# Reading a nanobody interface with a DeoR-type protein

The starting design is a 125-residue nanobody, modelled with all three CDR loops against an HTH DeoR-type domain-containing protein from Viridibacillus.

Target sequence: MSKVKHVRIQMIEELLKTNKKVFVKELSEYLRVSPETIRRDLDELAQMKLVNRFHGGATMYKKVEKEPVFEQKLQSNSIAKKRIAKEAATRIENGDIIAVDVGSTTVHLASYISGKDITIVTNSIVAADAFSQALERQQFTGKIILLGGYTNPTQRSVHGALTLNLIDNFQFNKSFISCGGLLEQGIYDFDLDETLVSSKMIRNAQQAILLVDGSKVNISSLVKFGDVIDIHEIISDVVYPSKWNRYKYIWTKVQV

Starting design: DVQLVESGGGLVQAGGSLRLSCAASGFTFSSYNMYWGRQAPGKGREWVSGINSRGSDAAYASSVKGRFTISRDNAKNTLYLQMNNLKPEDTALYYCAKPKPARDSGPDFDDRFYWGQGTQVTVSS

This is the structural model for those sequences.
Amino acid sequence: MSKVKHVRIQMIEELLKTNKKVFVKELSEYLRVSPETIRRDLDELAQMKLVNRFHGGATMYKKVEKEPVFEQKLQSNSIAKKRIAKEAATRIENGDIIAVDVGSTTVHLASYISGKDITIVTNSIVAADAFSQALERQQFTGKIILLGGYTNPTQRSVHGALTLNLIDNFQFNKSFISCGGLLEQGIYDFDLDETLVSSKMIRNAQQAILLVDGSKVNISSLVKFGDVIDIHEIISDVVYPSKWNRYKYIWTKVQV
Amino acid sequence: DVQLVESGGGLVQAGGSLRLSCAASGFTFSSYNMYWGRQAPGKGREWVSGINSRGSDAAYASSVKGRFTISRDNAKNTLYLQMNNLKPEDTALYYCAKPKPARDSGPDFDDRFYWGQGTQVTVSS
């Protein structure tokens, strides 16, 4: 290993210790080397089990840190997610047109929704099925619109240009959004294609409501897809971080 | 059209109190978080306080916390700011604010809200 490469690797490790994640583009700009050089360095570190690779960057190595398939996410923190969804469902009013994103928390809205003449628009195949079953058993009345487009089989969702164009035809009373990470200034997730749809759901709603369990609070992820200032309410099983005092008035803590 | 009409400003001695009101129309008032901002002479507009749509919780700038109280009456479509223990540095034009939809917002603070015309508060020493 050359002296230049050795120093570069040490700097990447230091940044990773500080930030817990590093991105190829930011590393390339900071260290003044090509993105291809950074990708090679990160790939070498991953083979040495010193980092975990993801598209566009790397995280600190630990057991396994990859985005779980949707079914596995549904099992994680399930009590908290159900309590959050139960509280969120009380925000749905008769006659509402609502957006529901792809999320293991937002899908639980189907268990607690009640009311009349509610229209649900979603790009989640799992959520569309869950709400359809709720309609069949007359838990609520209304209709469900499953947006069309390209599928993501791992997350059982729909995305792409057709989906994005369809969303622009809707003005939502409320949107129910999940995330992979929440910081004071931003809402983050891993998948660019999914986050483009979720971003539209925020932009086209009178009230964007964020459902987040404590494991996502003060965590960043690959793609910023929203600003917290655009969120009407945050519903969580934990209290807001003390440094985020200016947002306490939009924060609802549920009891778990 | 969104209309926000502030009132209740005036001249007051330091240590005194004022209550500002903002009459809102042209939108469903109870559906939106609402805000007060202010602009001191020669300075930019700054955030003072925000209140959620239900009126159940609020936040304040550090310079006014403990002295100012934001409240709302959704039946009257009215936002309030109770200002106690006023100081000369509180002298400003005070504005009622409604958030813009995210698709219409810009990056600067002034571009994120619909603003009223403001009401002047002057605190003499």

All structures and binding outcomes here are computational estimates, and none has been measured. Numbering is sequential along each chain, with no antibody scheme.

Binder residues N33, Y35, N52, D57 and A59 gather around target Y249, and D57 also forms a salt bridge with target K248. In CDR3, A102 and R103 rest against target R203, while R112 pairs with target D230. Each mutant is built on and compared with the working design, the best one so far.

## 1. Y35Q, G50V and D57Q

Do Y35Q, G50V and D57Q reduce predicted binding? No, it holds, and the working design stays.

Q35 loses the tyrosine's hydrogen bond and packing with target Y249, while V50 gains contact with that ring. Q57 trades the salt bridge to target K248 for a hydrogen bond to the backbone of target W251. Binder A58 and A59 also lose contacts. Gains and losses may cancel.

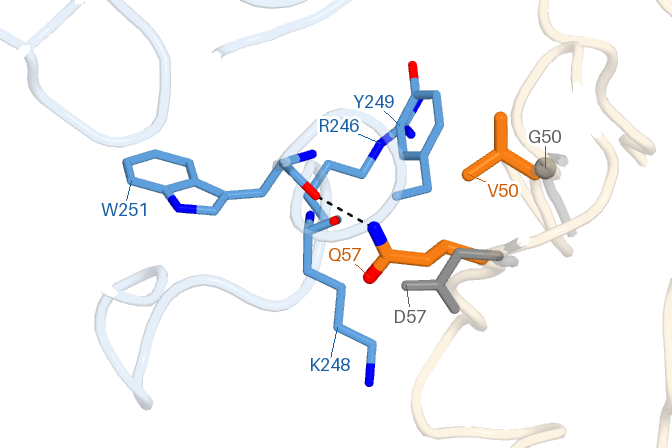
D57Q and G50V are shown with old side chains gray, new ones orange, and target R246, K248, Y249 and W251 blue. Here and below, any dashes link polar atoms that lie close in one sampled model; the description keeps to bonds found in a majority of the models.

## 2. G50M

How does G50M change predicted affinity? It falls sharply, and the swap is dropped.

G50 in CDR2 only grazes target Y249, and the methionine mutant cannot be placed reliably on the target. A long side chain may crowd this spot.

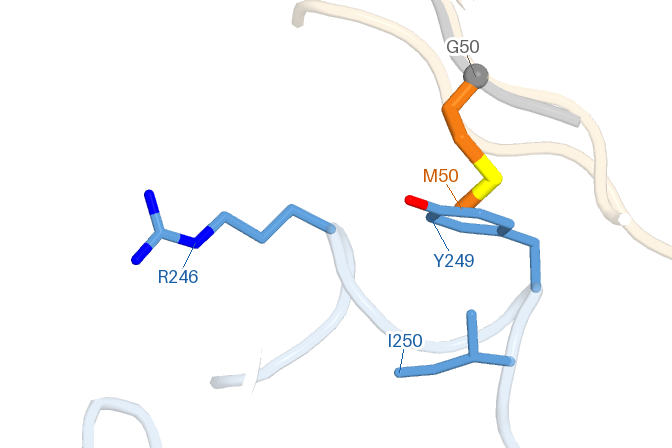
G50M is overlaid on the earlier pose beside target R246, Y249 and I250.

## 3. S31N, I51W and A102P

Do S31N, I51W and A102P weaken the modelled interaction? Yes, greatly, and none is kept.

Beforehand, binder S31 makes a backbone hydrogen bond to target Q207, I51 brushes target Y249, and A102 lies against target R203 and D230. The mutant has no dependable pose. Tryptophan's bulk or proline's rigidity could distort a loop, but no swap can be singled out.

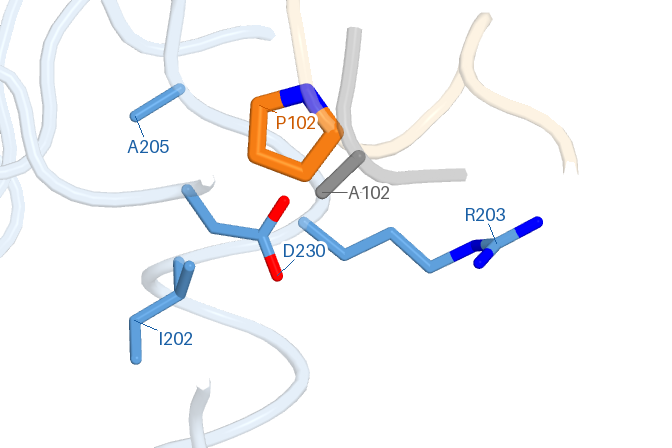
A102P appears with target I202, R203, A205 and D230.

## 4. D57N

How does D57N look for binding? Promising: predicted binding improves, and this becomes the working design.

Asparagine keeps this CDR2 position against target Y249 but gives up the salt bridge to target K248. Binder N52 and A58 lose hydrogen bonds, while framework W47 gains contact with target R246. A neutral side chain of similar size may let the nanobody settle more favorably, though the contacts alone do not explain the gain.

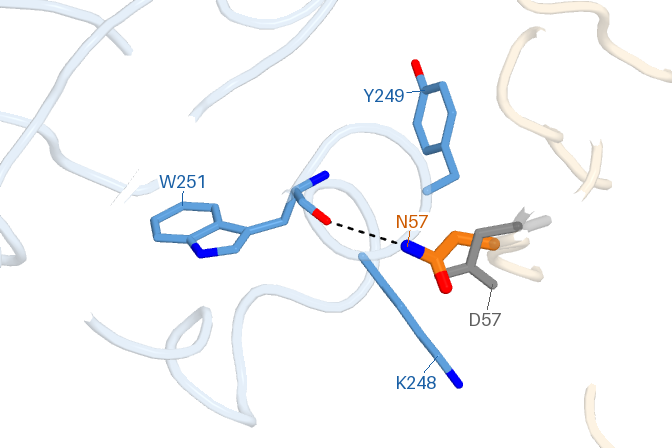
D57N appears with target K248, Y249 and W251.

## 5. N33M, N57H and A58Y

What should N33M, N57H and A58Y do to complex formation? It is predicted to be strongly disfavored, so all three are discarded.

In the working design, N33 hydrogen-bonds to the backbone of target H232, N33 and N57 lie against target Y249, and A58 makes little contact. No reliable pose emerges afterward. Methionine cannot replace that hydrogen bond, but the two new rings could also be responsible.

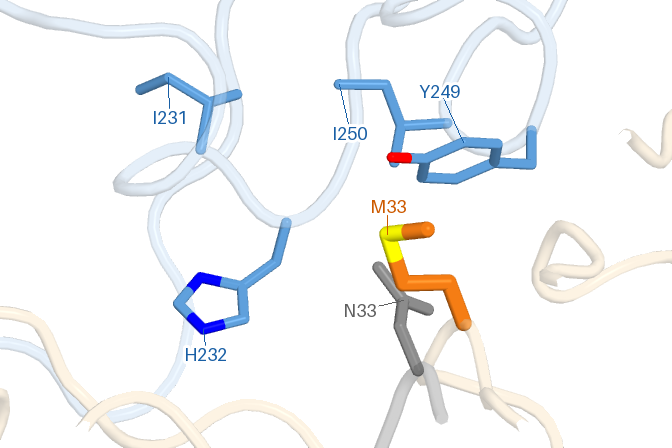
N33M is shown beside target I231, H232, Y249 and I250.

## 6. G50Q, R54N and A59L

Do G50Q, R54N and A59L bring a gain in affinity? No, predicted affinity drops steeply, and the working design stands.

R54N removes a positive charge near target R91, but that charge also forms a salt bridge with target E233. The other swaps enlarge small residues beside target Y249. Without a trustworthy pose, crowding and lost charge pairing both remain possible causes.

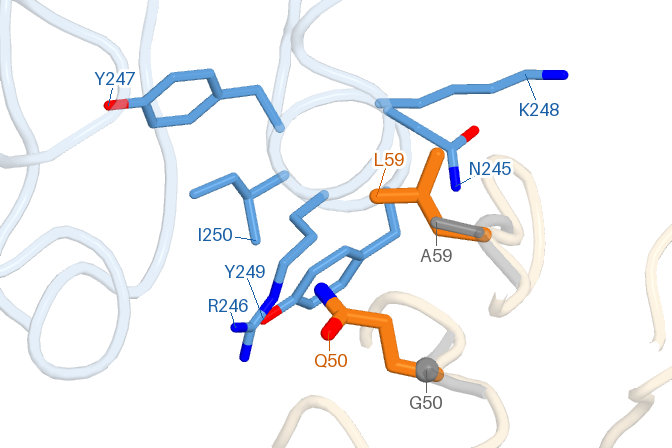
A59L and G50Q are overlaid on the earlier pose with target N245, R246, Y247, K248, Y249 and I250.

## 7. S31R

Does S31R reduce binding to the target? No, predicted binding holds, and the swap is not adopted here.

This CDR1 position bonds to target Q207 through its backbone, which both serine and arginine can do. The longer side chain adds no contact in this model.

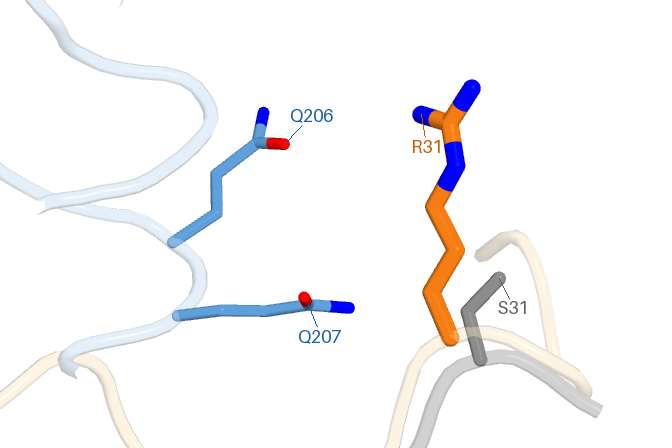
S31R appears with target Q206 and Q207.

## 8. N57G

What happens to predicted affinity with N57G? It falls, so N57 stays.

Glycine loses nearly all contact with target Y249. Binder N52 regains its hydrogen bond to that residue's backbone, apparently too little to replace the side-chain packing.

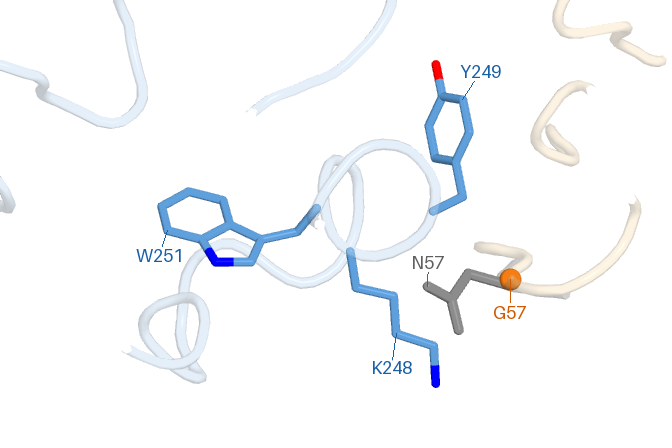
N57G is shown beside target K248, Y249 and W251.

## 9. S31R, S56T and A102V

Do S31R, S56T and A102V weaken the interaction? No, it is predicted to tighten greatly, and all three enter the working design.

R31 keeps its backbone bond to target Q207 and now forms a salt bridge with target E93. V102 retains target R203 and D230 and also reaches the hydrophobic target I202. Binder position 56 has no consistent contact before or after. Because S31R alone changes little, valine's extra nonpolar surface is a plausible contributor, but the swaps may act together.

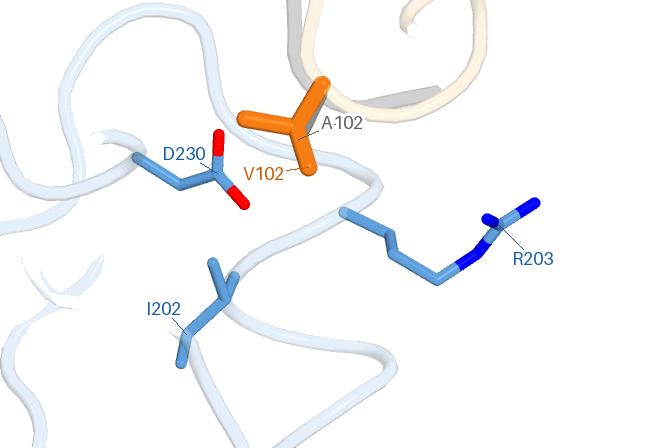
A102V appears with target I202, R203 and D230.

## 10. N33R

How does N33R look for binding? Poor: predicted binding deteriorates badly, and N33 is retained.

Arginine still lies against target Y249 and H232, but its hydrogen bond goes to the backbone of target I229 instead of H232. The short, neutral amide seems to fit this CDR1 site better than a long, charged chain.

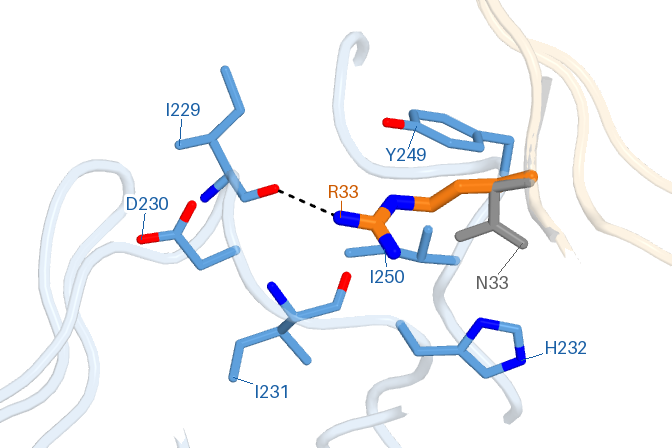
N33R is shown among target I229, D230, I231, H232, Y249 and I250.

## 11. V102E

What is the expected effect of V102E on complex formation? It is predicted to be strongly disfavored, so valine stays.

Glutamate still contacts target R203 and D230 but loses target I202 and brings a negative charge close to D230. Repulsion and lost hydrophobic contact probably both matter.

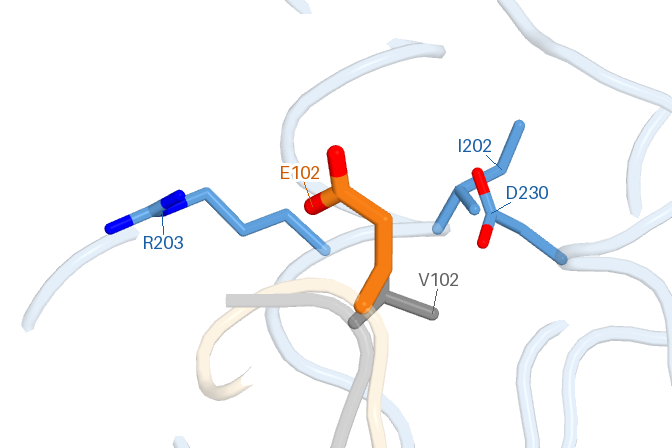
V102E appears with target I202, R203 and D230.

## 12. Y35I

Is Y35I a gain-of-affinity swap? Yes, predicted affinity improves, and I35 joins the working design.

This CDR1 position gives up its hydrogen bond and most of its contact with target Y249, while framework K65 gains a hydrogen bond to target N245. Removing the large ring may let the framework settle against the target, though the local contacts alone do not explain the improvement.

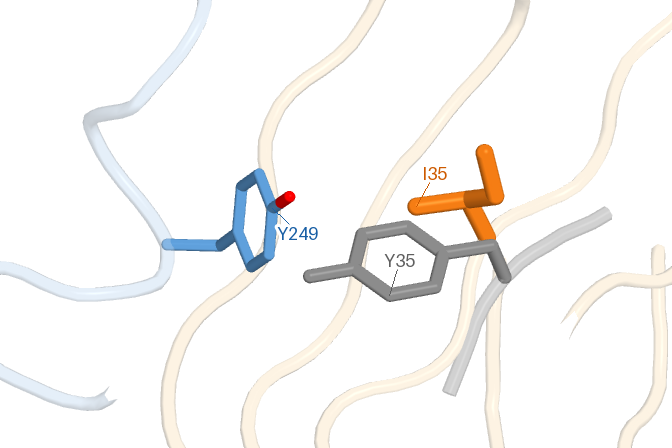
Y35I is shown beside target Y249.

## 13. G50N

Does G50N reduce predicted binding? Yes, by a wide margin, and glycine stays.

Unlike glycine, asparagine presses against target Y249 and hydrogen-bonds to it. Binder A59 also gains contact with target R246, but binder K65 loses its bond to target N245. Filling this space may shift the nanobody at a cost that outweighs the new contacts.

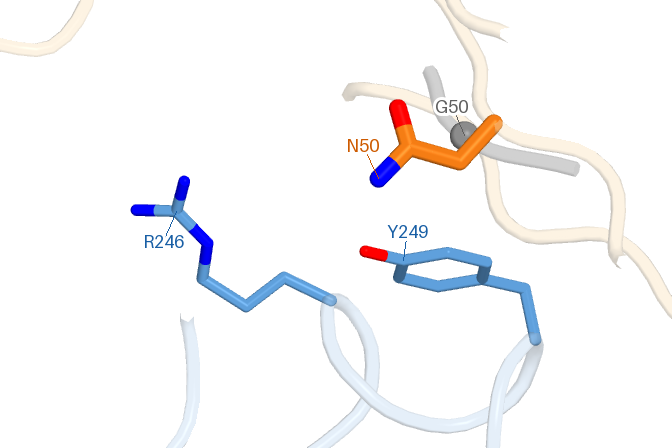
G50N appears with target R246 and Y249.

## 14. G50F

How does predicted affinity respond to G50F? It falls steeply, and the swap is discarded.

Glycine scarcely meets target Y249, and phenylalanine yields no reliable pose. There appears to be too little room for a ring, even with the smaller I35 in the binder.

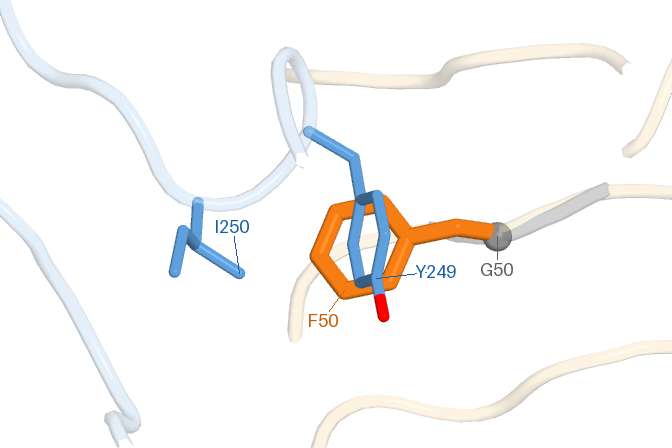
G50F is overlaid on the earlier pose beside target Y249 and I250.

## 15. I51L

Does I51L weaken the modelled interaction? No, it is essentially unaffected, and I51 stays.

Both residues only skim target Y249, so exchanging similar hydrophobic side chains at this CDR2 position probably changes little.

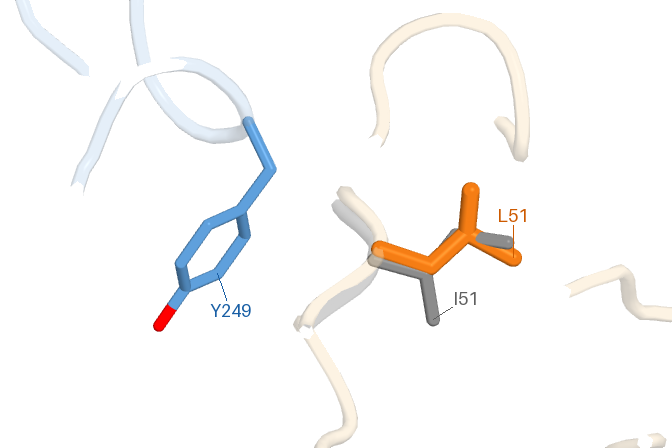
I51L appears with target Y249.

## What the predictions favor

The best design comes from mutant 12. It carries S31R, Y35I, S56T, D57N and A102V, has a confidently modelled interface, and is predicted to bind far better than the start.

Final design: DVQLVESGGGLVQAGGSLRLSCAASGFTFSRYNMIWGRQAPGKGREWVSGINSRGTNAAYASSVKGRFTISRDNAKNTLYLQMNNLKPEDTALYYCAKPKPVRDSGPDFDDRFYWGQGTQVTVSS

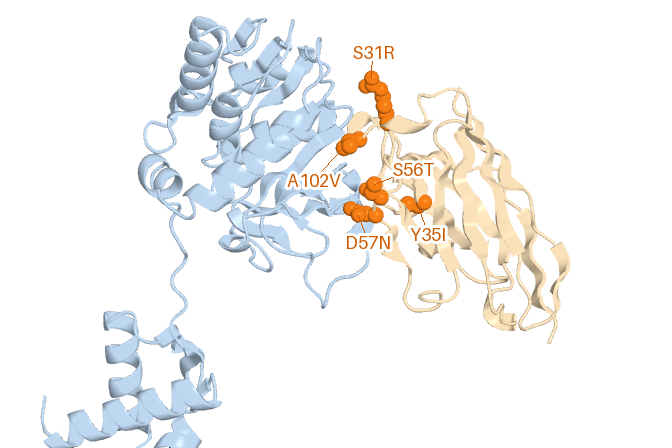
The final complex shows the target in pale blue, the binder in pale orange, and side chains that differ from the start as orange spheres.

Around target Y249, the predictions favor compact, neutral binder residues: N33 to bond with the backbone of target H232, N57 rather than aspartate or glycine, and I35 rather than tyrosine. Glycine is the safest choice at binder position 50, where valine is tolerated alongside Y35Q and D57Q. Framework W47, Y60 and K65 extend the interface to target R246 and N245.

In CDR3, the favored design places a small hydrophobic residue, V102, against target R203 and D230. Binder R103 also meets target R203, R112 pairs with target D227 and D230, and F113 rests on target I229, though these three are never varied. In CDR1, R31 pairs with target E93, but that swap shows no benefit alone.

The predictions argue against an acid at binder position 102, arginine at 33, and methionine, asparagine or phenylalanine at 50. Near target Y249, they seem to favor overall fit above extra hydrogen bonds.